Client: The target is a leucine-rich repeat domain-containing protein from uncultured Acetatifactor sp.

Target sequence: MRKRRRKNVSDISALSELSNLTILSLAGNNIHDISDLSGLKNLEVLDVTANAINDPFIEEKLEMLGFKVNYNAISDFSVVLELPNLQDIMWEGNPVEDMSPLETARENGVRINGL

Starting minibinder: GKIEYRDVIANEFFVSPEGEKFALSSIFIRLPAEDFDKGYKVVLDMVEKALKEVDPDKYEVEIEKKADNILNIRLVLKQ

Backbone model:
Amino acid sequence: MRKRRRKNVSDISALSELSNLTILSLAGNNIHDISDLSGLKNLEVLDVTANAINDPFIEEKLEMLGFKVNYNAISDFSVVLELPNLQDIMWEGNPVEDMSPLETARENGVRINGL
Amino acid sequence: GKIEYRDVIANEFFVSPEGEKFALSSIFIRLPAEDFDKGYKVVLDMVEKALKEVDPDKYEVEIEKKADNILNIRLVLKQ
């Protein structure tokens, strides 16, 4: 029987058990949904940058050699409004549909690259 | 003073046939010291589950414990 699951780091529900996290980086994984992070009330830094390999030449070379390169693809950033201690978020490269949660977080003092 | 996340991540690298280290996946966390063992178990389990879904002949789990209760657990290319 063949199970078809995308098990590169994509399911982050277990992180909800770690409510005292202060720093979390999930950059360059296969994540599409970060709503499970809503309970991380002590979180200060969140990195969900889509691509951890910031060199398209190296990325292309790895793929030609048969190595998989992961990309986050997060579209809904509303969870950041539930993170009262957030100080810094790295989000670039994700297909964000509504920027208003990130803009609101920035207005509240969160450091956000590119804004 | 606290260690800035950006200062820590700036030393990321990967290994290729030319000697550059490659990580397929990485989870980096900081927890209070009293929660560190729980964080280690949770994150290790997440990365080990991911290893089972890729080519385990090509990848392995690498664990890096850093100062200030920082843990980085990666799927890396086997040497």

Consultant: All structures and binding outcomes here are computed predictions, not measurements.

Client: The first mutant changes the binder's K to E at position 49 and Y to D at position 59. Helix residue K49 has no steady contact, while strand residue Y59 grazes target F67. Would this strengthen the grip?

Consultant: No, the predicted grip is far weaker. Neither new residue holds a contact. Added negative charge or the missing ring may be responsible, but the substitutions cannot be separated.

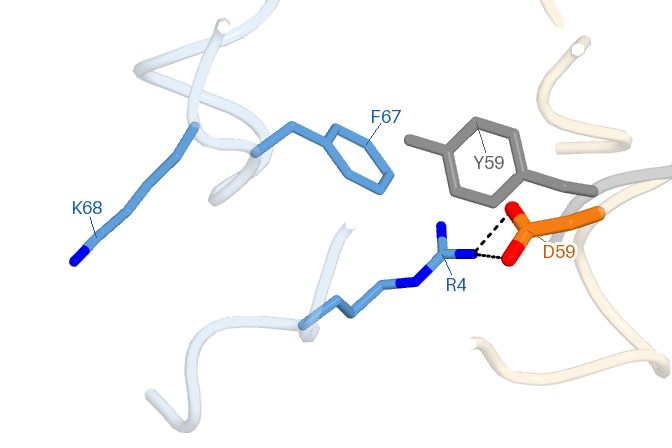
Y to D at position 59 near target R4, F67 and K68, with the old side chain gray, the new one orange and target residues blue. Throughout, dashed lines are the polar contacts of just the one model drawn; the text goes by what most predictions agree on, which may be fewer bonds.

Client: Is binding preserved with R to Y at position 30 and K to E at position 38? Binder R30 pairs its backbone with target T22 and I23. K38 lies against target E17 and L18, hydrogen bonding to E17's backbone.

Consultant: No, predicted binding is greatly reduced, and the complex cannot be placed reliably. An acid beside target E17 could be repelled, though that is only an inference.

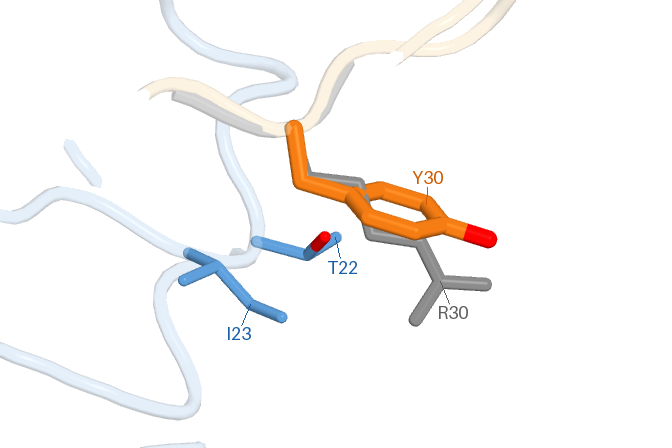
R to Y at position 30, with target T22 and I23.

Client: Take I to F at position 29, which touches target L21, with Y to H at position 59, beside target F67. Is this a stronger binder than the working design?

Consultant: No, it is predicted to be much weaker. Binder F29 still meets L21 and H59 rests against F67, so the contacts don't explain the drop.

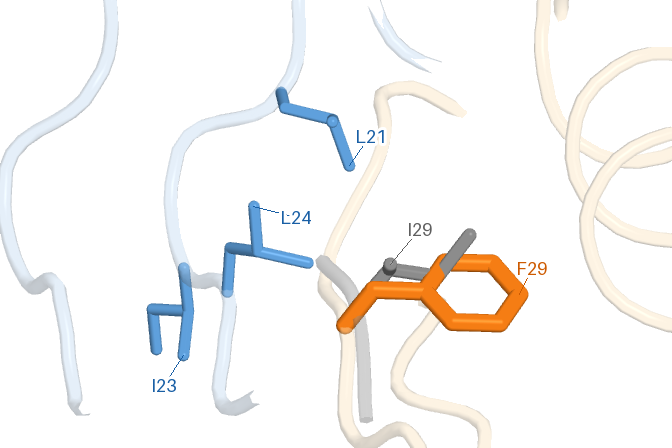
I to F at position 29, with target L21, I23 and L24.

Client: Does affinity fall with K to E at position 2 and L to A at position 77? Binder K2 has no regular partner, and L77 touches target F67.

Consultant: No, predicted affinity is about the same. E2 skims target R111, and A77 still reaches F67, suggesting that position 77 needs little bulk. The working design stays unchanged.

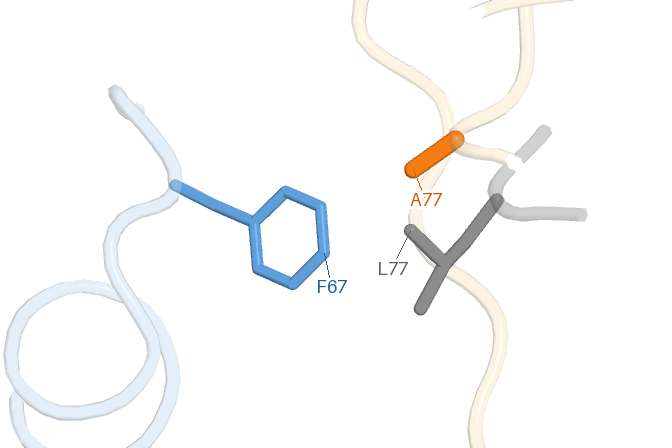
L to A at position 77, with target F67.

Client: Does the binder stick better with K to E at position 2 plus P to I at position 32? Binder P32 sits against target N20.

Consultant: No, modelled binding is far worse. Neither new residue holds the target, the pose shifts, and binder Y5 leaves target D47 and M90. Since the position 2 substitution was tolerated before, losing proline is the likelier cause. Its rigid ring may shape the strand's end.

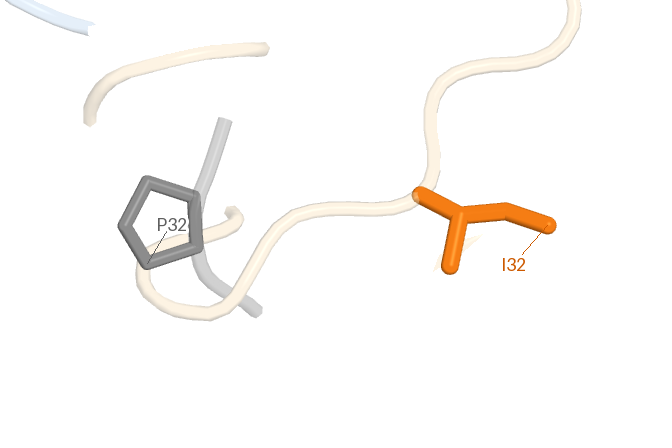
P to I at position 32, with the old binder overlaid on the new pose and no target residue near enough to draw.

Client: Tighter, looser or the same for F to G at position 14 with F to W at position 22? Binder F14 makes no lasting contact, while F22 touches target I53 and L62.

Consultant: About the same, by prediction, so neither is kept. G14 makes no contact, and W22 touches target I58 and L62. This hydrophobic patch seems to accept either aromatic ring.

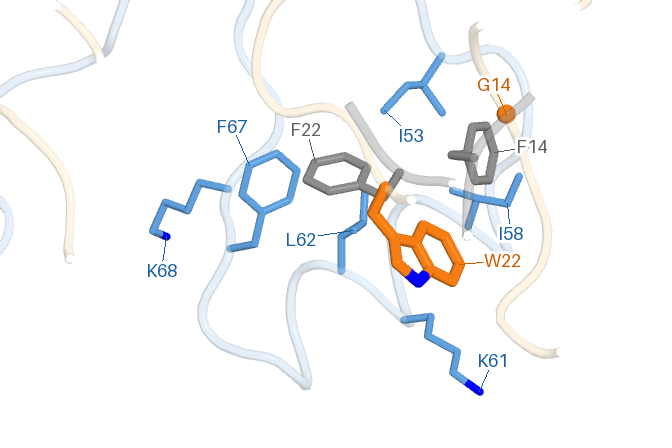
F to W at position 22 and F to G at position 14, with target I53, I58, K61, L62 and F67.

Client: Would Y to L at position 5 with L to F at position 31 strengthen the grip? Binder Y5 touches target I23, S25, V45, D47 and M90, hydrogen bonding to S25 and D47. L31 meets target N20 and L21.

Consultant: No, the computed grip weakens sharply. L5 retains only V45, and F31 only L21. Leucine lacks tyrosine's reach and hydroxyl, which plausibly matters, although position 31 may share the blame.

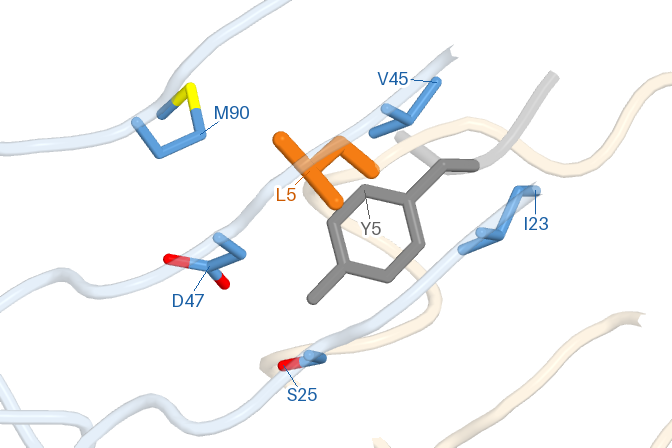
Y to L at position 5, with target I23, S25, V45, D47 and M90.

Client: Is binding preserved with I to V at position 27 and R to T at position 30? Binder I27 touches target V9 and L26, and R30 pairs with the target's strand.

Consultant: No, it falls a long way in the prediction. Both new residues keep the same partners, backbone hydrogen bonds included, so the contacts offer no explanation. The shorter side chains may cover less surface.

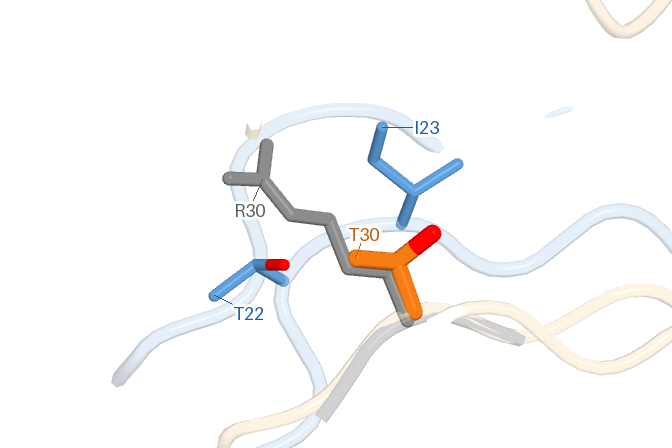
R to T at position 30, with target T22 and I23.

Client: Next come F to L at position 22, by target I53 and L62, and A to R at position 50, against target N8. Is this mutant stronger?

Consultant: No, it is expected to be far weaker. L22 keeps only L62, and R50 merely brushes target N29, N30 and N70. The pose moves, and binder I27 loses target V9. Arginine may be too large here, or leucine too small to replace the ring.

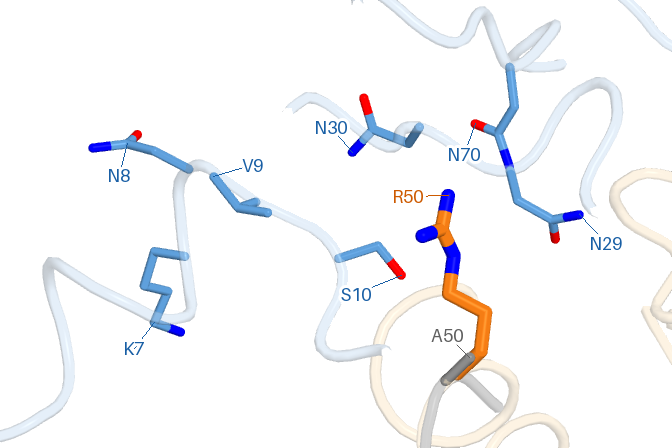
A to R at position 50, with target K7, N8, V9, N29, N30 and N70.

Client: Is affinity lost with R to K at position 6 and K to N at position 58? Binder R6 lightly touches target M90 and N113, while loop residue K58 has no steady partner.

Consultant: Yes, predicted affinity drops. Neither replacement holds a contact. R6's faint contacts or K58's charge might help, but the cause is unclear.

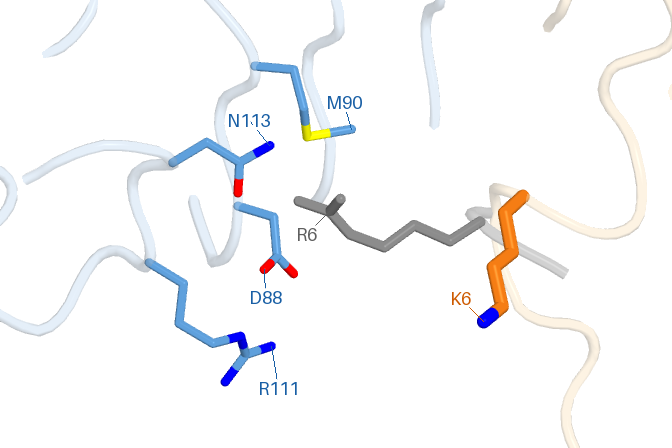
R to K at position 6, with target D88, M90, R111 and N113.

Client: Do F to L at position 14 and K to A at position 66 make the binder stick better? Neither strand residue consistently touches the target.

Consultant: No, modelled binding is worse. The replacements also stay clear of the target, so the contacts cannot say why.

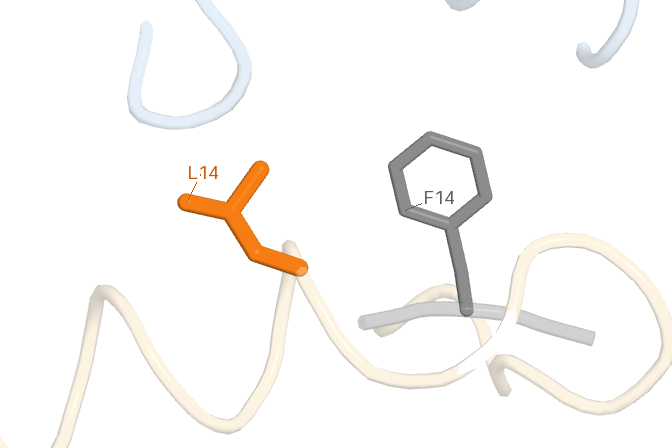
F to L at position 14, with the old binder overlaid on the new pose and no target residue within drawing range.

Client: What is the verdict on R to L at position 6 with Y to N at position 59? The originals graze target M90 and N113, and target F67, respectively.

Consultant: Much looser, as predicted. Both positions lose contact and the pose shifts. Binder E12 gains a salt bridge to target R6 and a hydrogen bond to the target's K7 backbone, while binder Y5 leaves D47 and M90. A new salt bridge evidently doesn't guarantee a better prediction.

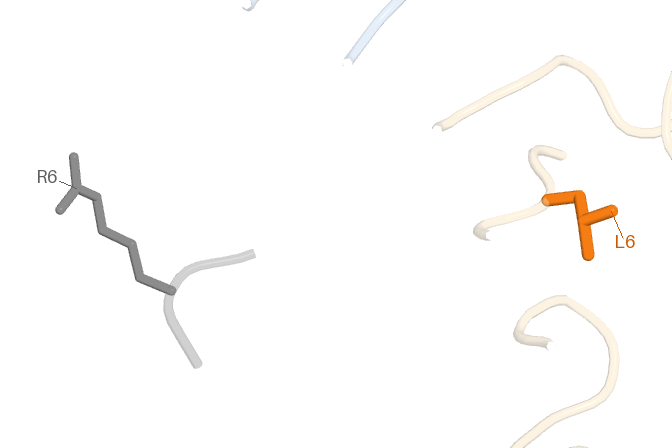
R to L at position 6, with the old binder overlaid on the new pose and no target residue close enough to show.

Client: Would Y to V at position 5 and K to Y at position 38 strengthen the grip? Binder Y5 bonds to target S25 and D47, and K38 sits by target E17 and L18.

Consultant: No, the predicted grip is much weaker. V5 scarcely reaches target V45. Y38 still hydrogen bonds to E17 and touches L18, but carries no positive charge. Losing either the ring at 5 or the charge at 38 could account for it.

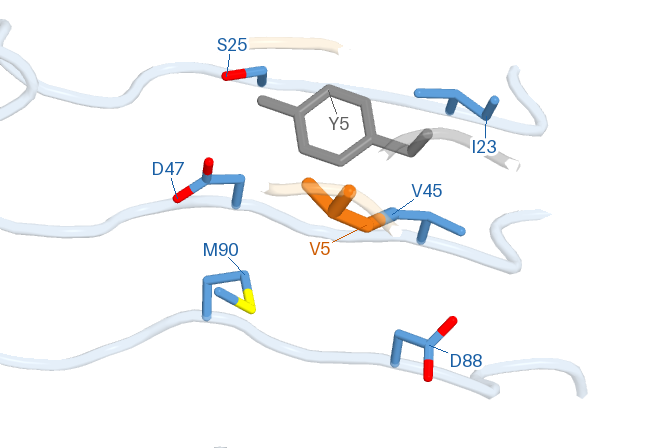
Y to V at position 5, with target I23, S25, V45, D47 and M90.

Client: Is binding preserved with S to A at position 25 and L to A at position 31? Binder S25 hydrogen bonds to target N29, and L31 touches target N20 and L21.

Consultant: No, computed binding is reduced. A25 touches target V9 but has no hydroxyl for N29, and A31 only skims its former partners. Either loss could contribute.

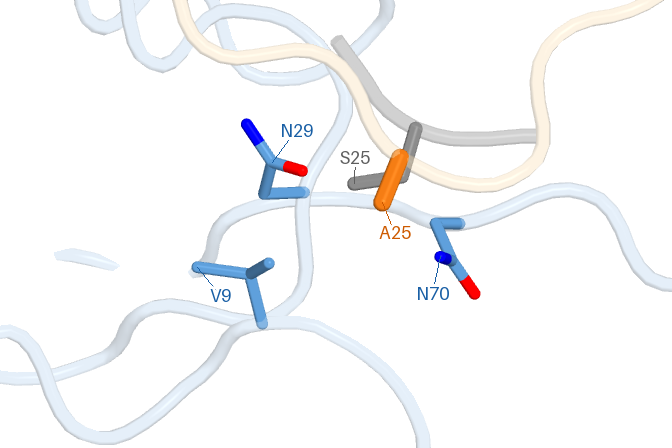
S to A at position 25, with target V9, N29 and N70.

Client: Consider D to K at position 45, in the helix, with K to A at position 66. Neither original holds a target contact. Does this mutant beat the working design?

Consultant: Yes, it is predicted to be stronger, and becomes the working design. K45 forms a salt bridge with target E17, while A66 touches nothing on the target. The pose shifts: binder F14 meets target L62 and L65, and Y5 trades D47 and M90 for target T22. Replacing an acid with a base near E17 is the likeliest reason, though neither substitution appears alone.

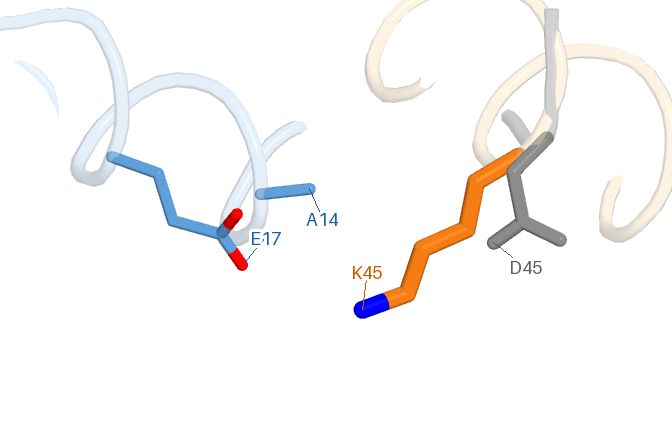
D to K at position 45, with target A14 and E17.

Client: On that design, do E to F at position 12 and E to K at position 48 cost affinity? Binder E12 brushes target K7 and N8, and E48 has no steady contact.

Consultant: No, predicted affinity rises, and both are kept. F12 rests against target V9, and binder S25 gains contact with target G28 and a hydrogen bond to N29. K48 has no steady partner. The ring may bury hydrophobic surface, and the added positive charge may suit nearby target acids, but credit stays shared.

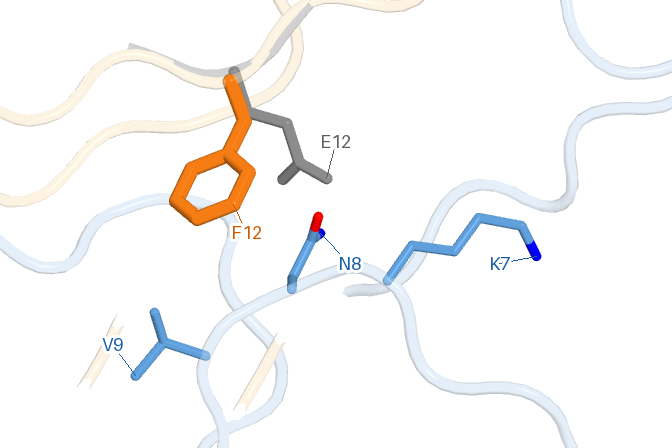
E to F at position 12, with target K7, N8 and V9.

Client: Which design is best overall?

Consultant: That last mutant, predicted to bind far better than the start, with a confidently modelled interface. It carries F12, K45, K48 and A66.

Final sequence: GKIEYRDVIANFFFVSPEGEKFALSSIFIRLPAEDFDKGYKVVLKMVKKALKEVDPDKYEVEIEKAADNILNIRLVLKQ

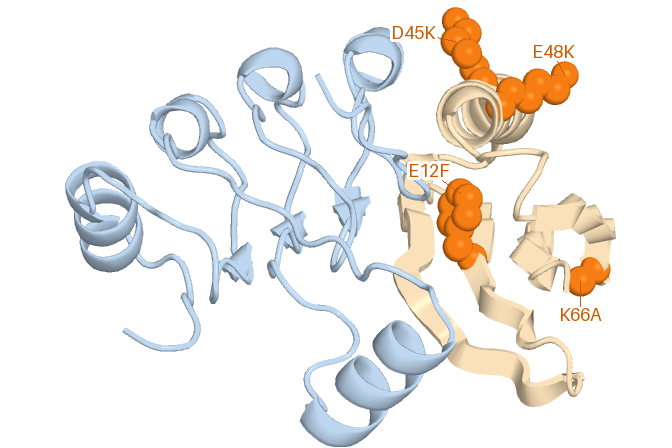
The final complex, with the target pale blue, the binder pale orange and side chains that differ from the start as orange spheres.

Client: What does this target want from a binder?

Consultant: The predictions favor a strand that pairs, through binder F28 and R30, with the backbone of target T22, I23 and S25. Along it, they favor hydrophobic I27, I29 and L31 against target V9, L26 and L21, a hydroxyl at 25 for target N29, and proline at 32.

On the binder's helix, they favor lysines facing acids, with K38 and K45 at target E17 and K49 at target D11, plus nonpolar V42 and M46 against target L15. Aromatic F12 covers target V9, while F14 and F22 cover target L62 and L65.

They disfavor acids on that helix face, a bulky residue at 50, smaller side chains at 5, and replacing R6, R30 or Y59. Every substitution came paired with another, so these preferences remain inferences.